Designing a minibinder against an EthD domain-containing protein

Our target was an EthD domain-containing protein from Actinomycetes: MHKLLVLYPHPTDPEAFKAHYEGTHLPLAAKLPGMLDHRYTFEVHAEPESPYFALFEADFPDAATMAAALASPEGQAVQADVPNYATGGAVVLDYPVLTR

We started from this 82-residue minibinder: SRRLRRLLRERLEGEGYSVEFQGSHNAVVEAGDRRFMAMFYRLDEDSVLVNVWAYRKSDDPEVRRVARKIAEAVREAFRRAQ

Structure prediction before any mutation:
């Protein structure tokens, strides 16, 4: 299991972010080849306050499947759409999932 | 890596750009009054996927030229950081 995690710092217009994200970006992300599941939130809690407005997670069988997804036309479309809503930027991370 | 970040920063600042890393796979690059997202992902030991685009879409050929220059800088930094 390999996970993609995207953390979004606070955008200049949170309502515009949510509208574009759910109306345009998530439909694009849903087309990623080989993705097992995905989820998101607009409520990221931390003390004294969260540096992040939103979070996205996607599960892949392995790192190679994730790399192929990101390199695909679908992955390129997802990446190209990020600037349309992420005025605070994006932090993109990936890691193997370890279980005990 | 620290080496990758240092090499990329040096290359871009030498062009008069500024760079802010926002994770291991992306950076914001500012060139004049334009902002670019650079996303990069190592596919294997010898190759890297690089995508660079302006935050505001534009038909200006200069925007495309700057995006290509940033992408070349990323690829070079990856090669040198090994």
């Amino acid at each position: 299991m390999h996970k993609l995690l995207v953390l979004y710092p606070h955008p200049t217009d949170p309502e515009a972010f949510k509208a574009h994200y759910e109306g345009t970006h998530l439909p694009l992300a849903a087309k990623l080849p080989g993705m097992l599941d995905h989820r998101y939130t607009f409520e990221v809690h931390a003390e004294p306050e969260s540096p992040y407005f939103a979070l996205f997670e996607a599960d892949f069988p392995d790192a190679a499947t994730m790399a192929a997804a990101l390199a695909s036309p679908e992955g390129q479309a997802v990446q190209a759409d990020v600037p349309n809503y992420a005025t605070g930027g994006a932090v993109v991370l990936d890691y193997p999932v370890l279980t005990r | 890596s620290r080496r990758l970040r240092r090499l990329l920063r040096e290359r871009l600042e030498g062009e008069g750009y500024s760079v802010e890393f926002q994770g291991s796979h992306n950076a914001v690059v500012e060139a004049g009054d334009r902002r670019f997202m650079a996303m990069f992902y190592r596919l294997d030991e010898d190759s890297v996927l690089v995508n660079v685009w302006a935050y505001r879409k534009s038909d200006d050929p200069e925007v495309r030229r700057v995006a290509r220059k940033i992408a070349e800088a990323v690829r070079e930094a990856f090669r040198r950081a090994q």

The site combined a helical surface, from target A63 to N84, with a loop and a strand running on to target D94. The binder's Q22, H25 and N26 hydrogen-bonded along that loop and strand, while its third and fourth strands faced the helical surface. Every structure and outcome here reflects a computer prediction, and none was measured in a laboratory. Each candidate carried binder mutations and was compared with the reference, the best design so far.

We begin with N26Q, on the second strand, where asparagine hydrogen-bonded to the backbone of target A90 and V92. Predicted binding was weaker, and the binder could not be placed reliably. Perhaps the extra methylene pushed the amide out of register.

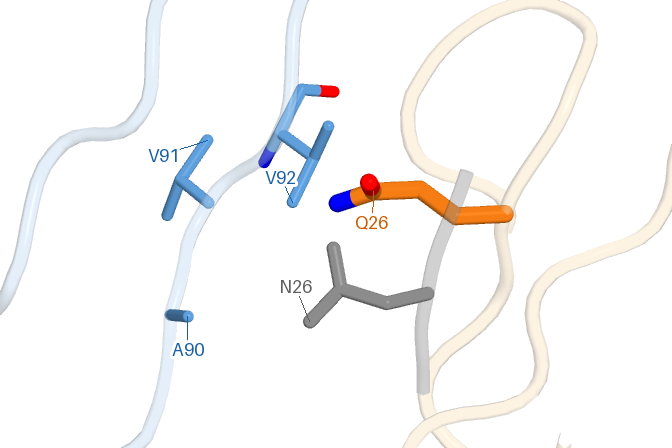
N26Q beside target A90, V91 and V92, with the old side chain gray, the new orange and the target blue. Dashes in these pictures mark polar contacts in a single prediction; the text goes by what most predictions agree on, which may be fewer bonds.

Next came V28I and M39F. V28 had no lasting contact, while M39, on the third strand, rested against target Q79. Predicted binding was far stronger, and this became the reference. I28 grazed target G89, F39 reached target Q79 and V82, and binder S24 gained a backbone hydrogen bond with target V92. The ring may have seated the sheet better, though neither mutation was tested alone.

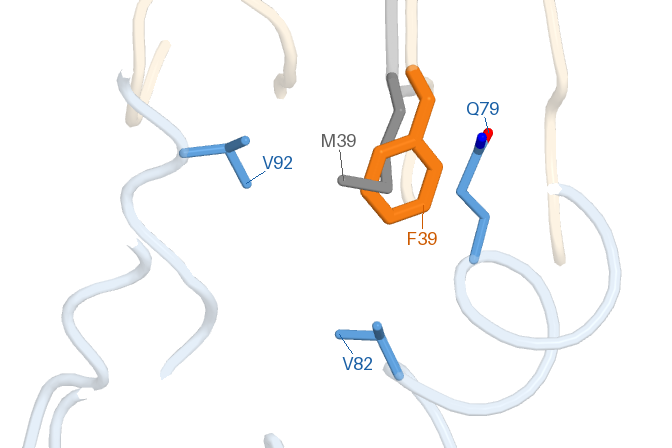
M39F with target Q79, V82 and V92.

Q22N shortened a first-strand residue that lay along target G89, A90 and V91 and bonded to the A90 backbone. It was predicted to impair binding. Asparagine only brushed target A90 and V91, probably lacking the reach for that bond.

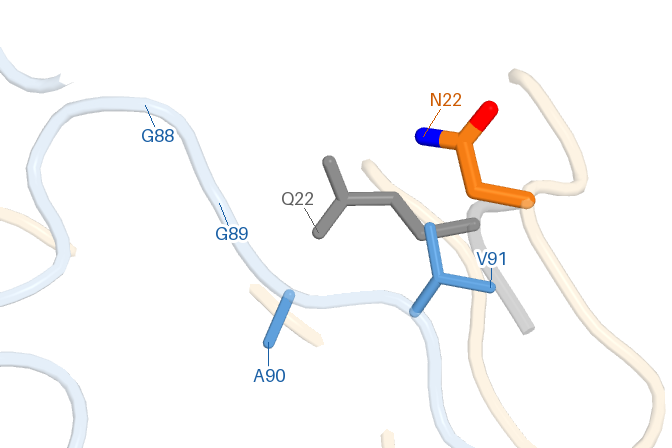
Q22N with target G88 through V91.

S24L and F39E changed the loop serine paired with target V92 and the ring against target Q79 and V82. Predicted binding was far weaker, with no dependable placement. A charge beside valine could be costly, but the leucine may also have contributed.

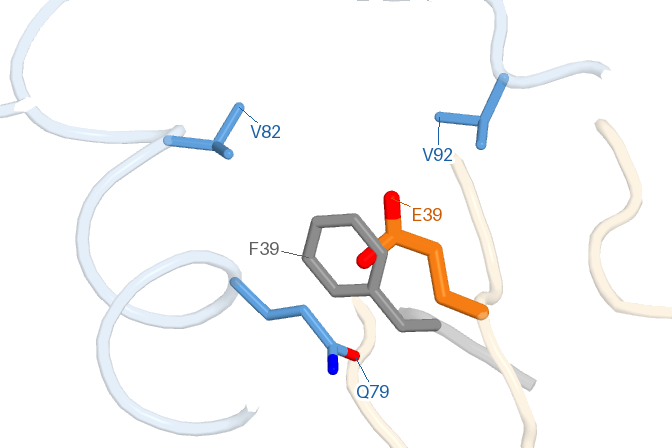
F39E with target Q79, V82 and V92.

Now consider N26M, at the asparagine bonded to target A90 and V92. Predicted binding was essentially unchanged, so the reference stayed. Methionine lost both hydrogen bonds but lay against both residues, suggesting that nonpolar contact could compensate.

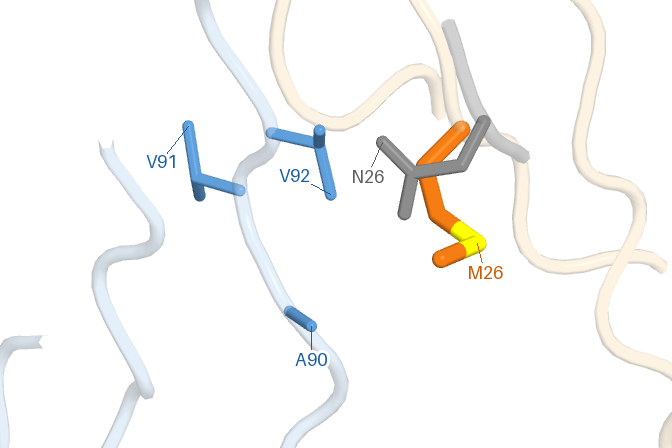
N26M with target A90, V91 and V92.

Another candidate combined S24E, I28L, Y41K and A54L. S24 paired with target V92 and Y41 leaned on target L70, while I28 and A54 skimmed target G89 and P83. The set was predicted to impair binding greatly, and no clear complex emerged. Introducing charges near hydrophobic residues is one possible cause.

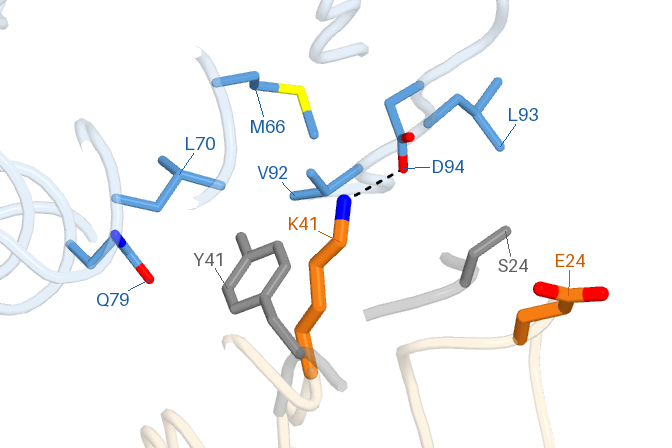
Y41K and S24E with target M66, L70, Q79 and V92 through D94.

R3E, E15M, N26Q and L43A followed. The first two sat in a helix without steady target contact, N26 bonded to target A90 and V92, and L43 grazed target A67. Predicted binding was much weaker and the arrangement uncertain. N26Q is a suspect, having already hurt on its own.

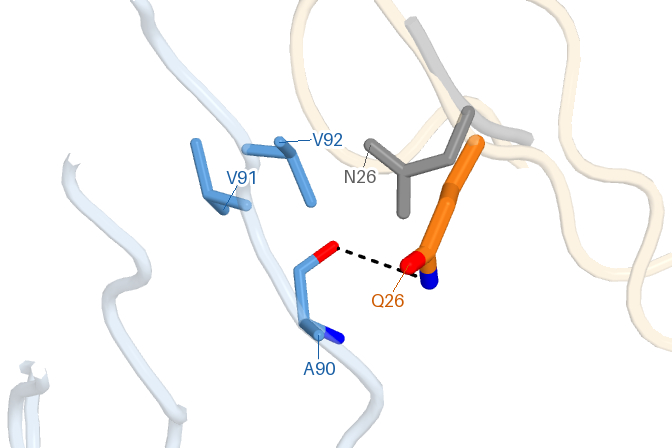
N26Q with target A90, V91 and V92.

S58D altered a loop residue with no regular target contact. It was predicted to improve binding and was carried forward. Aspartate made no regular contact either, although binder L43 settled against target A67. The contacts leave this gain unexplained.

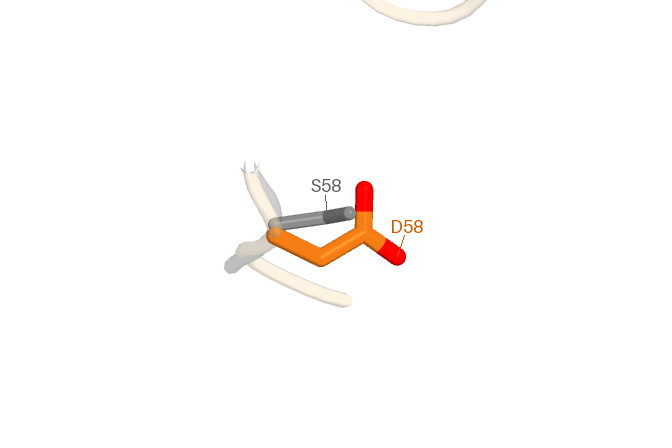
S58D, with no target residue near enough to draw.

Then came S24V, N26R, L43Y and L49M. S24 and N26 held the target backbone around V92, L43 met target A67, and L49 met target L70 and A71. Predicted binding was far weaker, with no trustworthy docking. Larger side chains may have crowded the close approach between backbones.

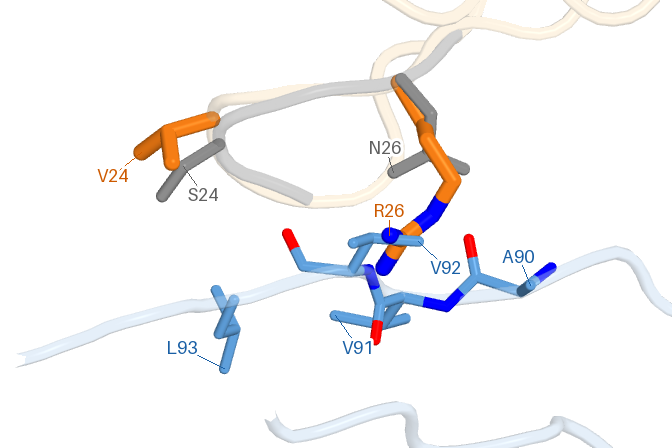
N26R and S24V laid onto the reference's pose, with target A90 through L93.

Q22V and S24F replaced the glutamine bonded to the backbone of target G88 and A90, and the serine paired with target V92. The pair was predicted to impair binding severely. V22 touched target V91 and F24 touched target L93, but those hydrogen bonds vanished, as did binder N26's bond to target A90. Nonpolar contact apparently could not replace so much of the network.

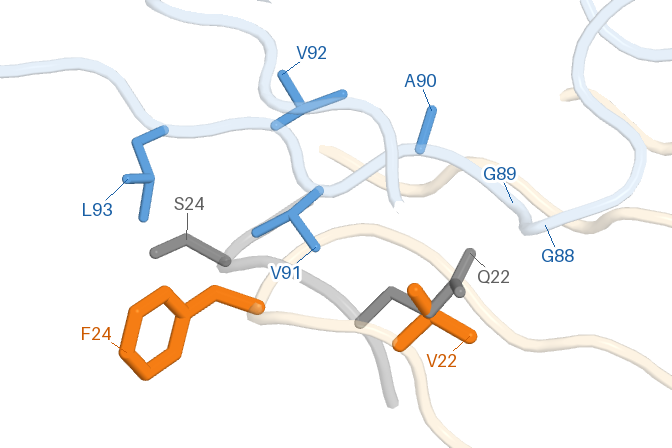
Q22V and S24F with target G88 through L93.

Take G23L, S24F, W53L and Y55I together. G23 skimmed the target strand, S24 paired with target V92, W53 covered target Q79 and A80, and Y55 met target P83 and bonded to the A86 backbone. Predicted binding was far weaker, and the binder found no convincing position. Both halves of the interface may have been disturbed.

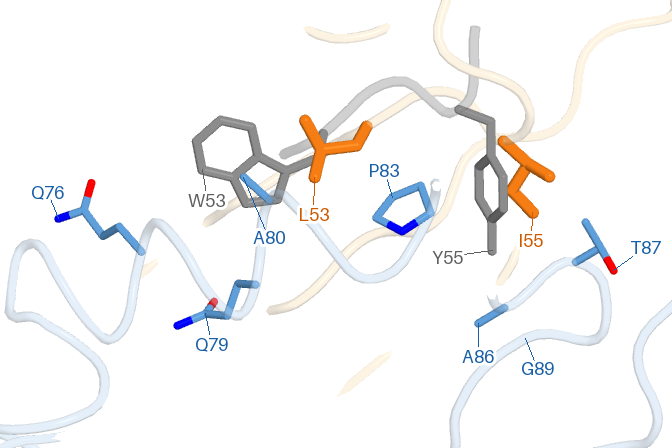
W53L and Y55I with target residues including Q79, A80, P83 and A86.

F39I, N51F, W53F and K57N faced the helical surface. F39 and W53 lay against target Q79 and its neighbors, N51 hydrogen-bonded to that glutamine, and K57 brushed target A80, P83 and N84. Predicted binding was much weaker. F53 kept the tryptophan's partners, but I39 lost target V82, F51 met target Q76 and Q79 without a hydrogen bond, and N57 lost contact. Any of those losses could have mattered.

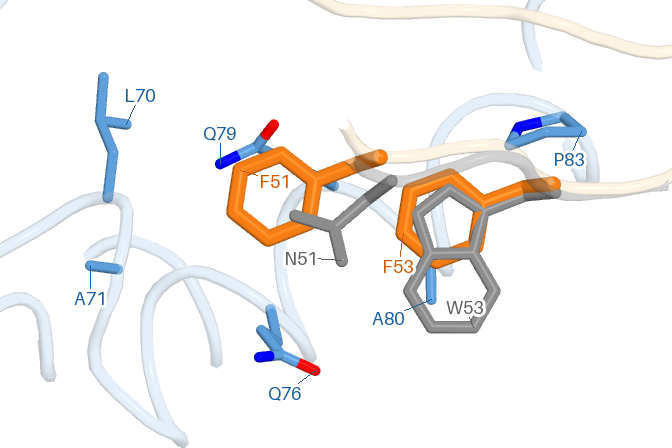
W53F and N51F with target L70, A71, Q76, Q79, A80 and P83.

In Q22S, I28D, F39E and Y55W, the original residues met target G88 through V91, G89, Q79 with V82, and P83 with A86, respectively. This candidate was predicted to impair binding greatly, leaving its contacts unresolved. It shortened position 22 and charged position 39, so it may have repeated earlier problems.

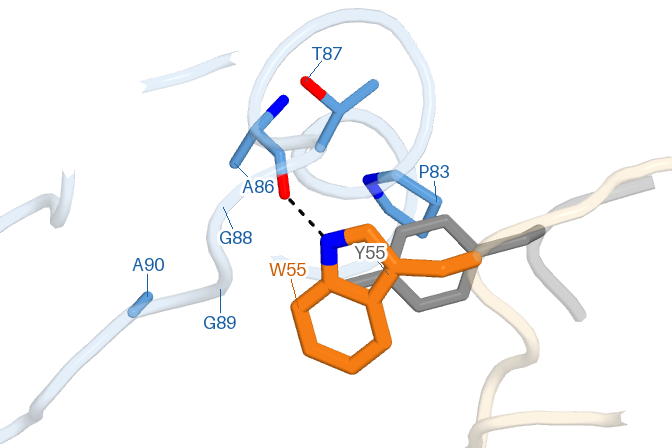
Y55W with target P83 and A86 through A90.

W53N exchanged the fourth-strand tryptophan lying over target Q79 and A80. Predicted binding was stronger, giving a new reference. Asparagine sat against target A80 and P83. The bulky indole was evidently dispensable, and a smaller residue may have fitted the helical surface more easily.

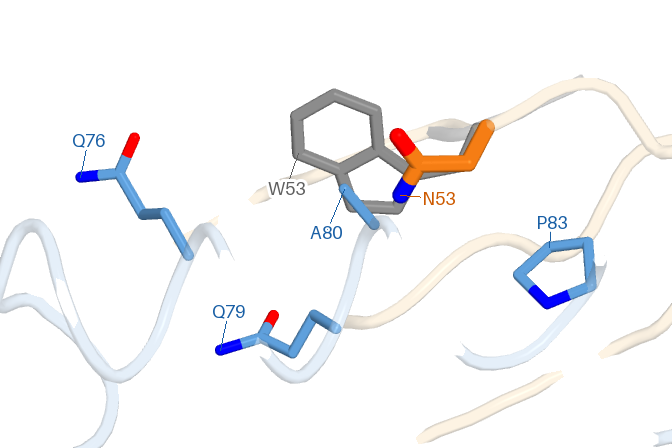
W53N with target Q76, Q79, A80 and P83.

R42P, N53Y, A54P and R64K came together. Neither arginine steadily contacted the target, N53 met target A80 and P83, and A54 grazed that proline. The combination was predicted to improve binding, and all four were kept. Y53 lay over target Q79 and A80 and hydrogen-bonded to the Q76 backbone, while binder K57 gained a bond to target N84. P42 and K64 made no lasting contact, and P54 still grazed target P83. Tyrosine's hydroxyl offers a plausible explanation, but its contribution was not isolated.

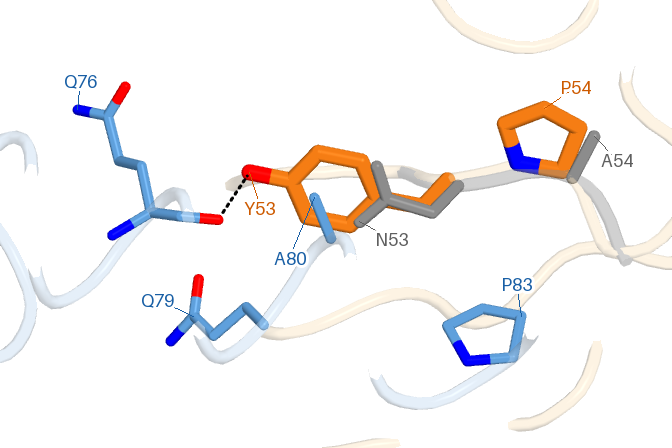
N53Y and A54P with target Q76, Q79, A80 and P83.

N26A returned to the asparagine bonded to target A90 and V92. Predicted binding was weaker. Alanine still touched target V92 but lost both bonds, although binder Q22 and H25 gained backbone bonds to that valine. Unlike methionine, it was probably too small to compensate through packing.

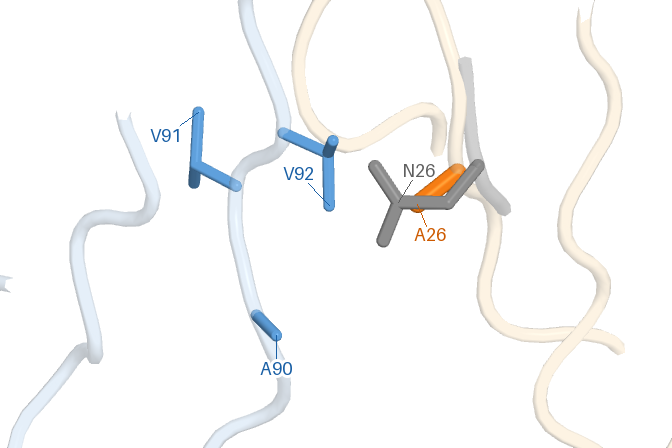
N26A with target A90, V91 and V92.

The best design therefore carried V28I, M39F, R42P, W53Y, A54P, S58D and R64K, with a confidently modelled interface and far stronger predicted binding than the start: SRRLRRLLRERLEGEGYSVEFQGSHNAIVEAGDRRFMAFFYPLDEDSVLVNVYPYRKDDDPEVKRVARKIAEAVREAFRRAQ

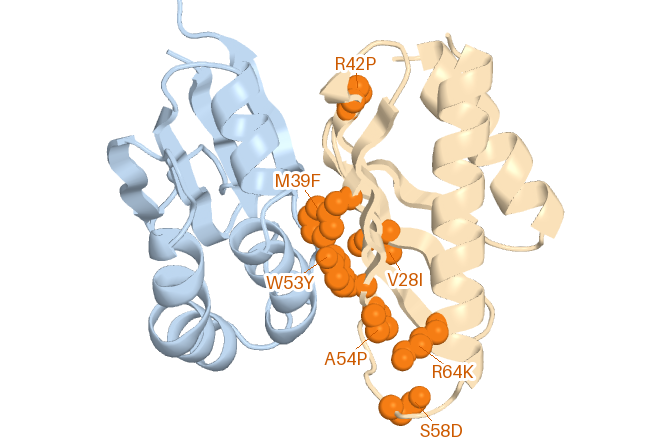
The final complex, with the target pale blue, the binder pale orange and side chains that differ from the start as orange spheres.

So what does this target want? Along its loop and strand, the predictions favored a close, hydrogen-bonded approach: glutamine at binder position 22, serine at 24, histidine at 25, and asparagine at 26, where methionine did about as well. Against the helical surface, they favored binder F39 over target V82, hydrophobic Y41 and L49 around target L70, the N51 amide at target Q79, and Y55 against target P83. At position 53, asparagine surpassed tryptophan, and tyrosine did better still alongside other mutations.

The predictions argued against shortening binder Q22 and against glutamine or alanine at 26. They also discouraged larger residues at 24 and charges at 39 or 41, though those appeared only in combinations.